Designing a minibinder for a ribosome-recycling factor

The target was the ribosome-recycling factor from the Parcubacteria group.

Target sequence: MQDVIKEAKKSFVGIVAWFREEVSSLRTGRATPALVEDLEVESYGSKMPLKHVASISTPDARTIVIQPWDKSVLEGIAKAIENSSLSLQPIADQDVIRIALPQLTEERRKGLVKILNEKAEDARVRSRREREEALKTLERLEKEHTINEDEKFRGKAELQKEMDVFNAALDEARKKKETEIEEI

Starting binder sequence: SEIEQTIEAMEYFYEQLEKARKQARREKGSDPKAYKKTMKKIKGLKKHLAIAEKKLEELLKKAQ

Predicted starting complex, target first:
Amino acid sequence: MQDVIKEAKKSFVGIVAWFREEVSSLRTGRATPALVEDLEVESYGSKMPLKHVASISTPDARTIVIQPWDKSVLEGIAKAIENSSLSLQPIADQDVIRIALPQLTEERRKGLVKILNEKAEDARVRSRREREEALKTLERLEKEHTINEDEKFRGKAELQKEMDVFNAALDEARKKKETEIEEI
Amino acid sequence: SEIEQTIEAMEYFYEQLEKARKQARREKGSDPKAYKKTMKKIKGLKKHLAIAEKKLEELLKKAQ
């Protein structure tokens, strides 16, 4: 009997983990160090990745801030960014370089939200299937007299609690990502 | 973390220095032009290693 609830919970946790991975792979154009960290910076006659000569932060969804570890690297970093893409406009402000990323178009934003909601619905469909399988197992166990009516009732109540936990986790993950997309 | 990033940078520069020094040993006496170019690269790598070491020192003081 506890094995039925344990397996259902394991499945729900797996579905939420799947959903989180799927939404993390959505390419939103959000500012991340990964966008620039591997740029080749030329300094002192050598080429090296930006991440080895500077600290990179993302104070908001559209801004990358680059803090060179030494002033001597500042010019090399600015040149590397300028040569990599003209759509990335570095702004040198004394000791830091700031990059403003382009905003998502409304069409692109709507498309991403649509995909997000489709993946959430896929997760809900999968969770309903897992719930139905657990319910079928509880009914079979009672019919076979492996559990009594009281144990089946408690099993169903426990299953509903786990389903409520799943729905809350899924909604939280979906809302968080939707908010991120709307900020871009 | 910034400390981890800085340690990784130092490891990168140590590795690049090892490779460049091996290359310089092969070129010494047999290819003077290539040897000079490799020694200039070594000098630059040493400067960046020192920069990363200084950054790590700063980060460790802040963590106190």
């Amino acid at each position: 009997m506890q094995d039925v609830i344990k397996e259902a919970k394991k499945s729900f946790v797996g579905i939420v983990a799947w959903f989180r991975e799927e939404v993390s792979s959505l390419r939103t154009g959000r500012a991340t160090p990964a966008l620039v960290e591997d740029l080749e910076v030329e300094s002192y006659g050598s080429k090296m990745p930006l991440k080895h000569v500077a600290s990179i932060s993302t104070p908001d969804a559209r801004t990358i801030v680059i803090q060179p570890w030494d002033k001597s690297v500042l010019e090399g970093i600015a040149k590397a960014i300028e040569n990599s893409s003209l759509s990335l406009q570095p702004i040198a402000d004394q000791d830091v370089i700031r990059i403003a990323l382009p905003q998502l178009t409304e069409e692109r934003r709507k498309g991403l939200v649509k995909i997000l909601n489709e993946k959430a619905e896929d997760a809900r469909v999968r969770s309903r299937r897992e719930r139905e399988e657990a319910l079928k197992t509880l009914e079979r166990l009672e019919k076979e007299h492996t559990i009594n009516e009281d144990e089946k009732f408690r099993g169903k109540a426990e299953l509903q609690k786990e389903m409520d936990v799943f729905n809350a986790a899924l909604d939280e993950a979906r809302k968080k990502k939707e908010t991120e997309i709307e900020e871009i | 973390s910034e400390i981890e990033q800085t340690i990784e940078a130092m490891e990168y520069f140590y590795e690049q220095l090892e490779k460049a020094r091996k290359q310089a040993r092969r070129e010494k006496g047999s290819d003077p032009k290539a040897y000079k170019k490799t020694m200039k690269k070594i000098k630059g790598l040493k400067k960046h290693l020192a920069i990363a070491e200084k950054k790590l020192e700063e980060l460790l003081k802040k963590a106190q």

All the structures and changes in binding described here came from computation, and none was measured.

We began with leucine in place of Phe13, which rested against the target's Met48 and His52 from the binder's first helix. Against the starting design, the leucine variant lost on predicted affinity. It could not be placed on the target with confidence. Leucine is also hydrophobic, so the size or flatness of the ring may have mattered.

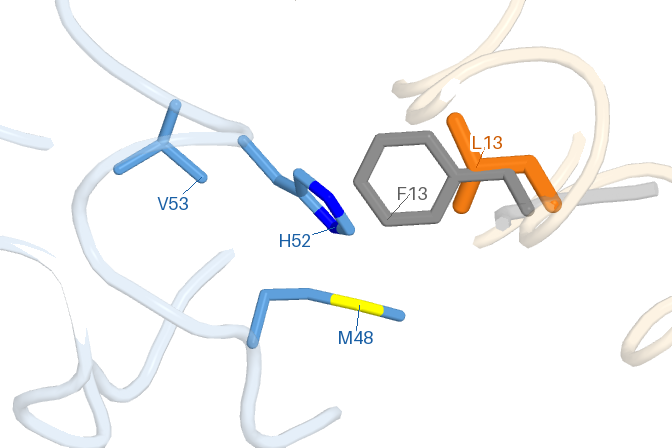
Leucine in place of Phe13, with the old side chain gray, the new one orange, and the target's Met48, His52 and Val53 blue. Each close-up shows one of several predicted models, with close polar atoms joined by dashes; a bond that most other predictions lack is treated as absent in the text.

The next design put lysine in place of Thr6, phenylalanine in place of Tyr12, arginine in place of Phe13 and isoleucine in place of Leu45. On the target, Thr6 had touched Trp69, the two rings had shared Met48 and His52, and Leu45 had grazed Ser46. When these mutations were modeled, the complex was greatly destabilized. Its arrangement was uncertain. Charge on a hydrophobic patch was a plausible cause, though no mutation was isolated.

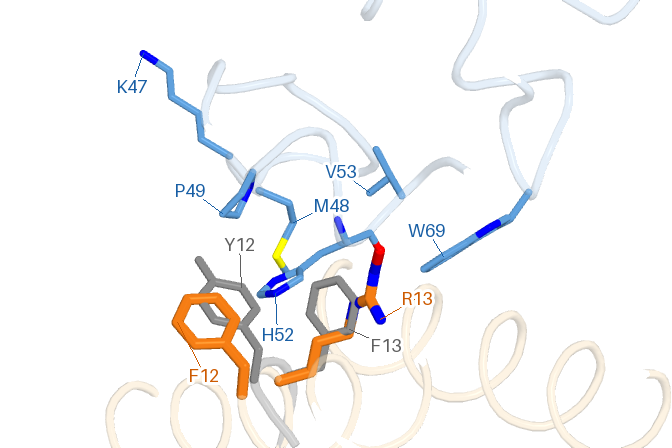
Phenylalanine at binder position 12 and arginine at 13, near the target's Met48, Pro49 and His52.

Then came glutamine in place of Phe13, the ring against the target's Met48 and His52. For glutamine, predicted binding was lower. Again no reliable pose emerged. With both a polar and an aliphatic replacement falling short, this spot seemed to prefer the aromatic ring.

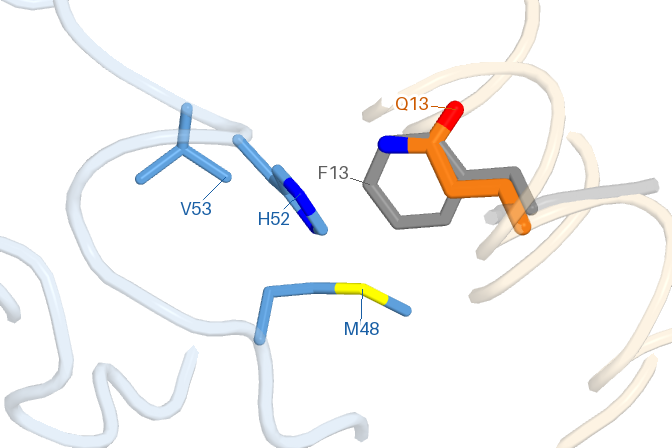
Glutamine in place of Phe13, with the target's Met48, His52 and Val53.

Next door, we tried tryptophan in place of Tyr12, which lay on the target's Met48, Pro49 and His52. With tryptophan, the binder was predicted to bind more tightly, and this became the running best. The new ring kept the same partners, although the binder's His48 lost a hydrogen bond to the backbone of target Ser43. The broader ring probably covered the patch more fully.

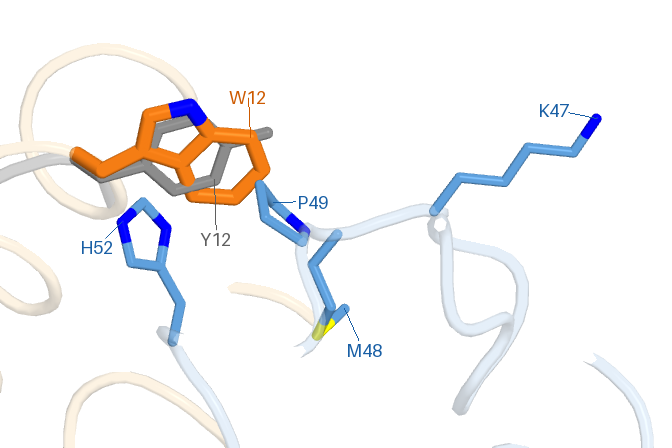
Tryptophan in place of Tyr12, with the target's Lys47, Met48, Pro49 and His52.

On the second helix, we put phenylalanine in place of His48, which hydrogen-bonded to the target's Ser43 and leaned on its Tyr44 and Met48. If the binder took on phenylalanine, the model said, its engagement would be impaired. The ring additionally reached target Val53 and Val73, but could not make the hydrogen bond. Extra packing apparently did not repay that loss.

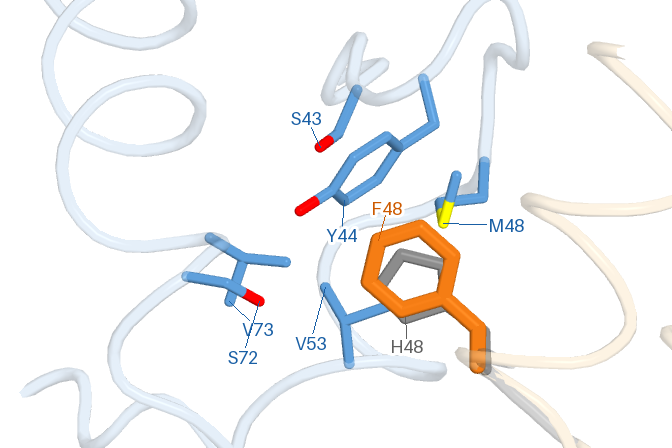
Phenylalanine in place of His48, with target residues including Ser43, Val53 and Val73.

Another design had tyrosine in place of Gln5, serine in place of Phe13, isoleucine in place of Lys47 and aspartate in place of His48. Phe13 had rested on the target's Met48 and His52, while Gln5 had hydrogen-bonded to its backbone, Lys47 to its Tyr44 and His48 to its Ser43. The computed verdict was probably a much worse binder. No trustworthy pose remained, perhaps because both helices lost important side chains at once.

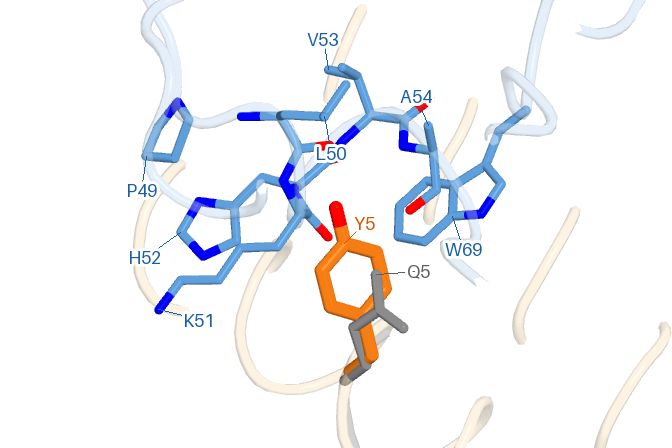
Tyrosine in place of Gln5, laid onto the earlier pose near the target's Lys51, Ala54 and Trp69.

We then tried histidine in place of Ala9, whose methyl group sat against the target's His52 and Trp69. Against the running best, this variant lost heavily on predicted affinity. The model could not settle on a complex. Alanine likely fitted a space too tight for a ring.

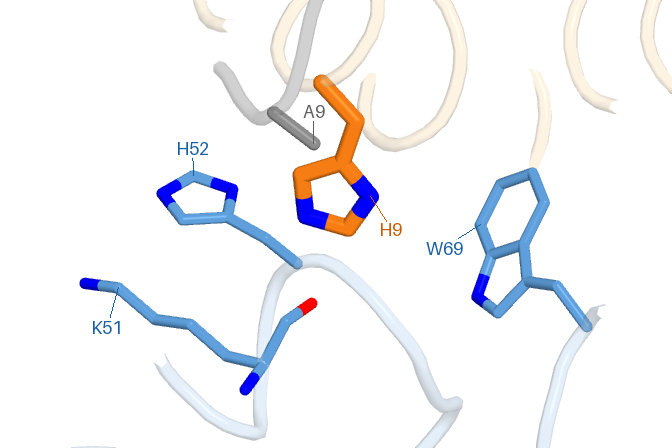
Histidine in place of Ala9, with the target's Lys51, His52 and Trp69.

Next was serine in place of Gly44, which only brushed the target's Tyr44. When serine was modeled, the complex was destabilized. Yet it touched that tyrosine and made hydrogen bonds to target Ser46 and the backbone of Ser43 and Tyr44. These added contacts did not explain the result.

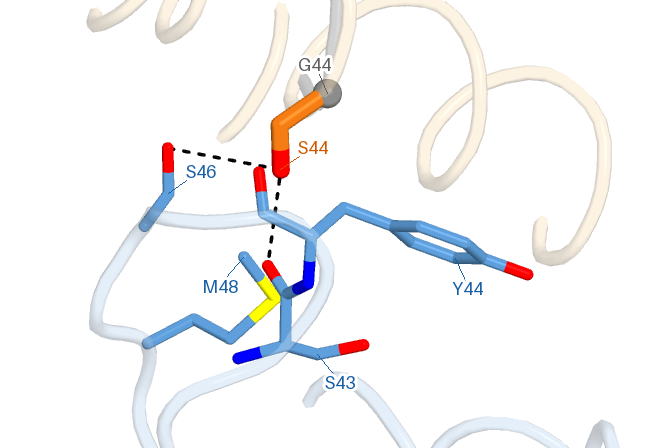
Serine in place of Gly44, with the target's Ser43, Tyr44, Ser46 and Met48.

Back on the first helix, we put methionine in place of Gln5, which hydrogen-bonded to the backbone of target Lys51 and Ala54. For methionine, computed binding was lower. It simply lay against Lys51, and in this setting that packing seemed a poor trade for the hydrogen bonds.

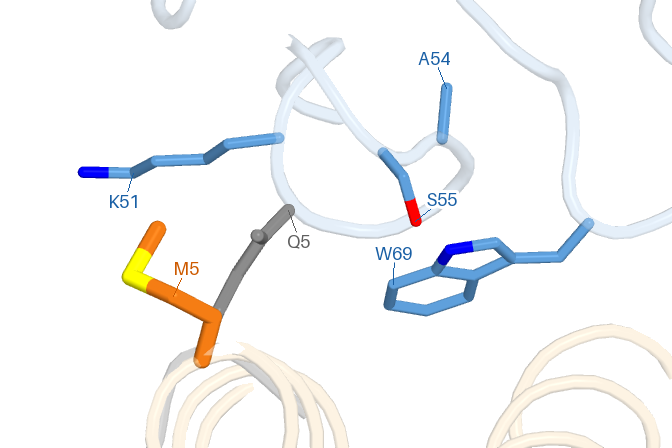
Methionine in place of Gln5, with the target's Lys51, Ala54, Ser55 and Trp69.

Then we tried isoleucine in place of His48, the partner of the target's Ser43, Tyr44 and Met48. With isoleucine, the modeled binder appeared to bind far less tightly. Its position on the target was unclear. Phenylalanine had at least kept a flat ring, whereas isoleucine offered neither ring nor hydrogen bond, which may explain the steeper fall.

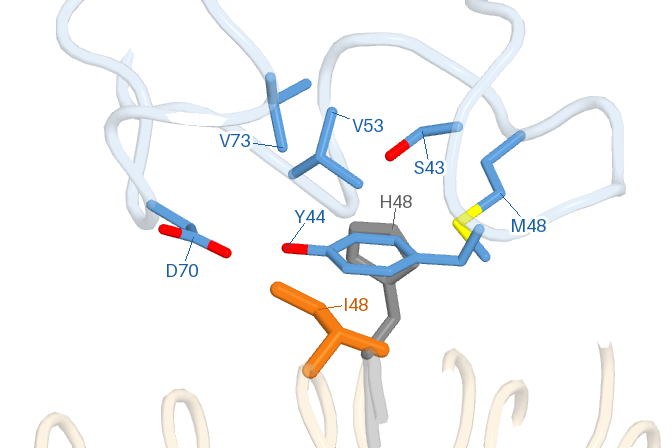
Isoleucine in place of His48, with target residues including Ser43, Tyr44 and Met48.

The following design had leucine in place of Ala9, methionine in place of Leu45, arginine in place of His48 and serine in place of Lys55. Ala9 and Lys55 had touched the target's Trp69, Leu45 had skimmed its Ser46, and His48 had bonded to its Ser43. With these mutations, engagement was expected to be severely impaired. No dependable pose was found. Positions 9 and 48 were suspects, each having proved sensitive alone.

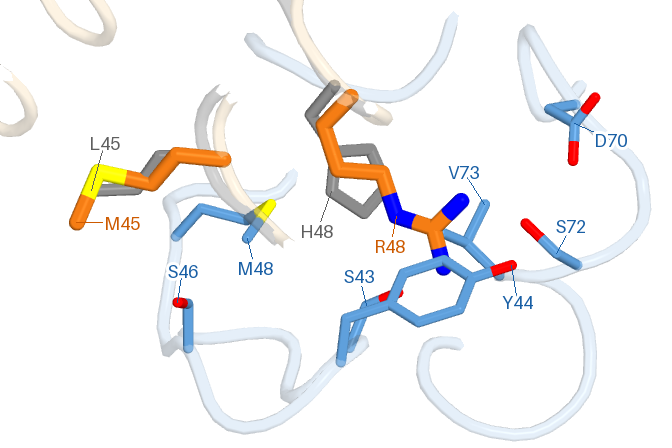
Arginine at binder position 48 and methionine at 45, laid onto the earlier pose near the target's Ser43, Ser46 and Met48.

We next combined leucine in place of Glu8, leucine in place of Ala9, phenylalanine in place of Lys47 and tyrosine in place of His48. Glu8 had grazed the target's His52, Ala9 had sat against it, and Lys47 and His48 had bonded to the target's Tyr44 and Ser43, respectively. The prediction was a far worse binder, probably. The pose was unresolved, and crowding at positions 9 and 48 was one possible reason.

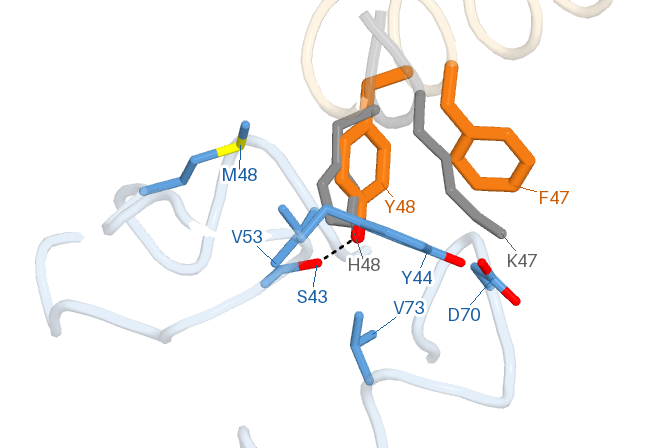
Tyrosine at binder position 48 and phenylalanine at 47, near the target's Ser43, Tyr44 and Asp70.

Another combination had methionine in place of Gln5, alanine in place of Thr6, arginine in place of Tyr14 and valine in place of Ile51. Gln5 had bonded to the target's backbone, Thr6 had touched its Trp69, and Ile51 its Trp69 and Asp70, while Tyr14 had no steady partner. Against the running best, this variant won on predicted affinity, and all four mutations were carried forward.

Met5 lay on target Lys51, Ala6 only brushed Trp69, Val51 kept the isoleucine's partners, and Arg14 made no lasting contact. The binder's Lys47 gained a salt bridge to target Asp70, while His48 stopped packing against target Tyr44. Smaller side chains may have let the helices settle differently. Methionine had lost alone, so the gain presumably came from the other mutations or the combination.

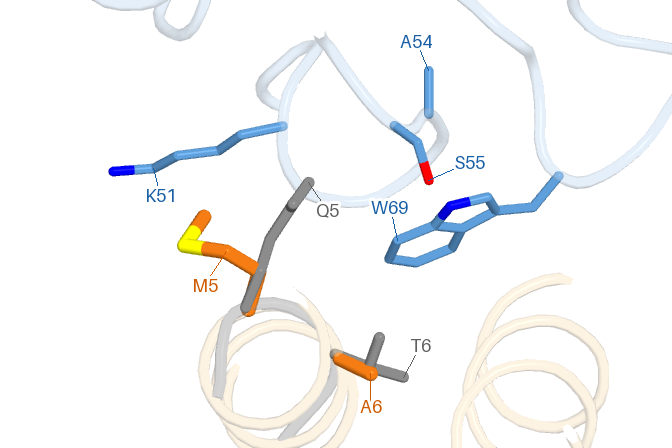
Methionine at binder position 5 and alanine at 6, with the target's Lys51, Ala54, Ser55 and Trp69.

From there, we tried isoleucine in place of Glu8, tyrosine in place of Phe13, asparagine in place of Lys41 and proline in place of Lys55. On the target, Glu8 had brushed His52, Phe13 had touched Met48 and His52, Lys41 Gly45, and Lys55 Trp69. When these were modeled, the complex was strongly destabilized. It had no convincing pose. Proline tends to break helices, but the other mutations could also have contributed.

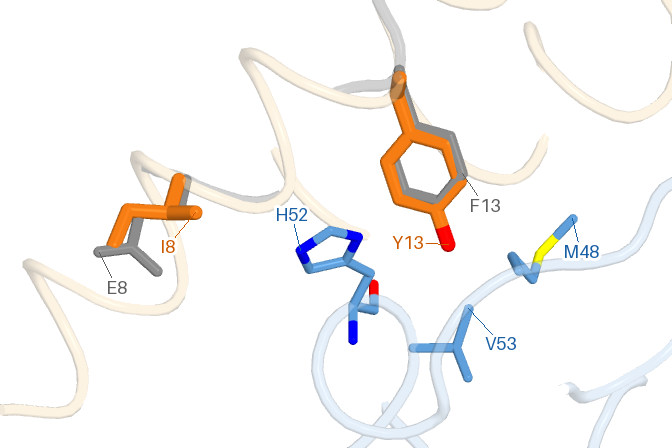
Tyrosine at binder position 13 and isoleucine at 8, laid onto the earlier pose by the target's Met48, His52 and Val53.

Then came tyrosine in place of Leu45, which scarcely reached the target's Ser46. For tyrosine, predicted binding was higher, making this the running best. It hydrogen-bonded to Ser46 and packed against both that serine and target Met48. The binder's Lys43 and His48 also came to rest on target Tyr44 and Val53, respectively, though Lys47 lost its hydrogen bond to Tyr44. A ring with a polar tip probably suited this partly polar, partly greasy surface.

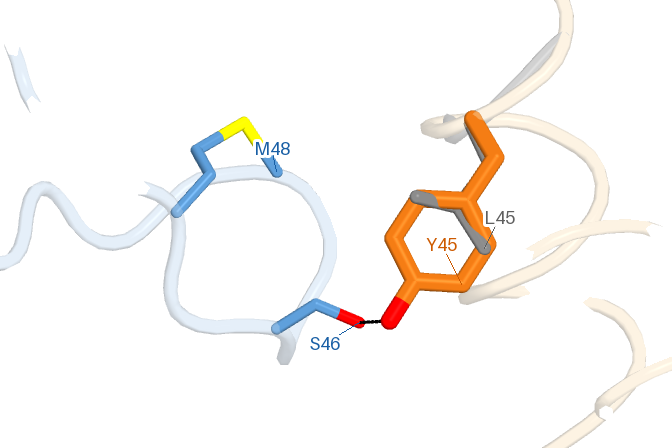
Tyrosine in place of Leu45, with the target's Ser46 and Met48.

We also tried methionine in place of Trp12, threonine in place of Lys41, tryptophan in place of Lys43 and aspartate in place of Lys55. Trp12 had covered the target's Met48, Pro49 and His52, Lys41 and Lys43 had lain near its Tyr44, and Lys55 on its Trp69. With these mutations, the modeled binder appeared to bind much less tightly. It could not be positioned reliably. Losing the large ring may have contributed, though that was not tested alone.

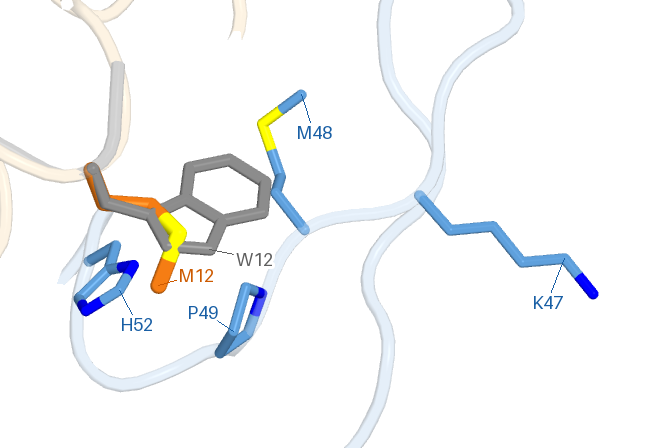
Methionine in place of Trp12, laid onto the earlier pose by the target's Lys47, Met48, Pro49 and His52.

The best design overall was therefore the one that added Tyr45 to Met5, Ala6, Trp12, Arg14 and Val51. It was predicted to bind far better than the start, with a confidently modeled interface.

Final binder sequence: SEIEMAIEAMEWFREQLEKARKQARREKGSDPKAYKKTMKKIKGYKKHLAVAEKKLEELLKKAQ

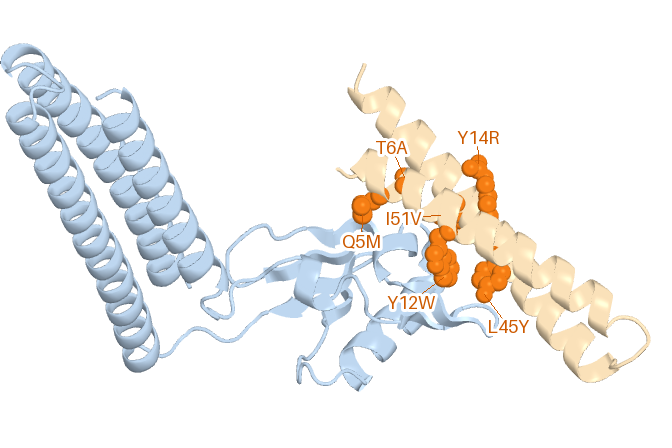
The whole final complex, with the target pale blue, the binder pale orange and the side chains that differ from the start as orange spheres.

So what did this target want? The predictions favored aromatic rings around its Met48 and His52, with tryptophan at binder position 12, phenylalanine at 13, and a tyrosine at 45 that also bonded to target Ser46. They favored a small residue at 9, glycine over serine at 44, and histidine at 48, which could both pack and bond to target Ser43. In the best model, the binder's Val51, Ala52 and Lys55 lined target Trp69, its Lys40, Lys43 and Lys47 rested on target Tyr44, Lys47 paired with target Asp70, and Glu2 bonded to target Ser55, although none of these was tested alone.

The predictions argued against bulk at position 9, giving up phenylalanine at 13, and purely hydrophobic replacements at 48. They also cautioned against trusting added contacts, since serine at 44 and phenylalanine at 48 each touched more of the target and still lowered computed binding.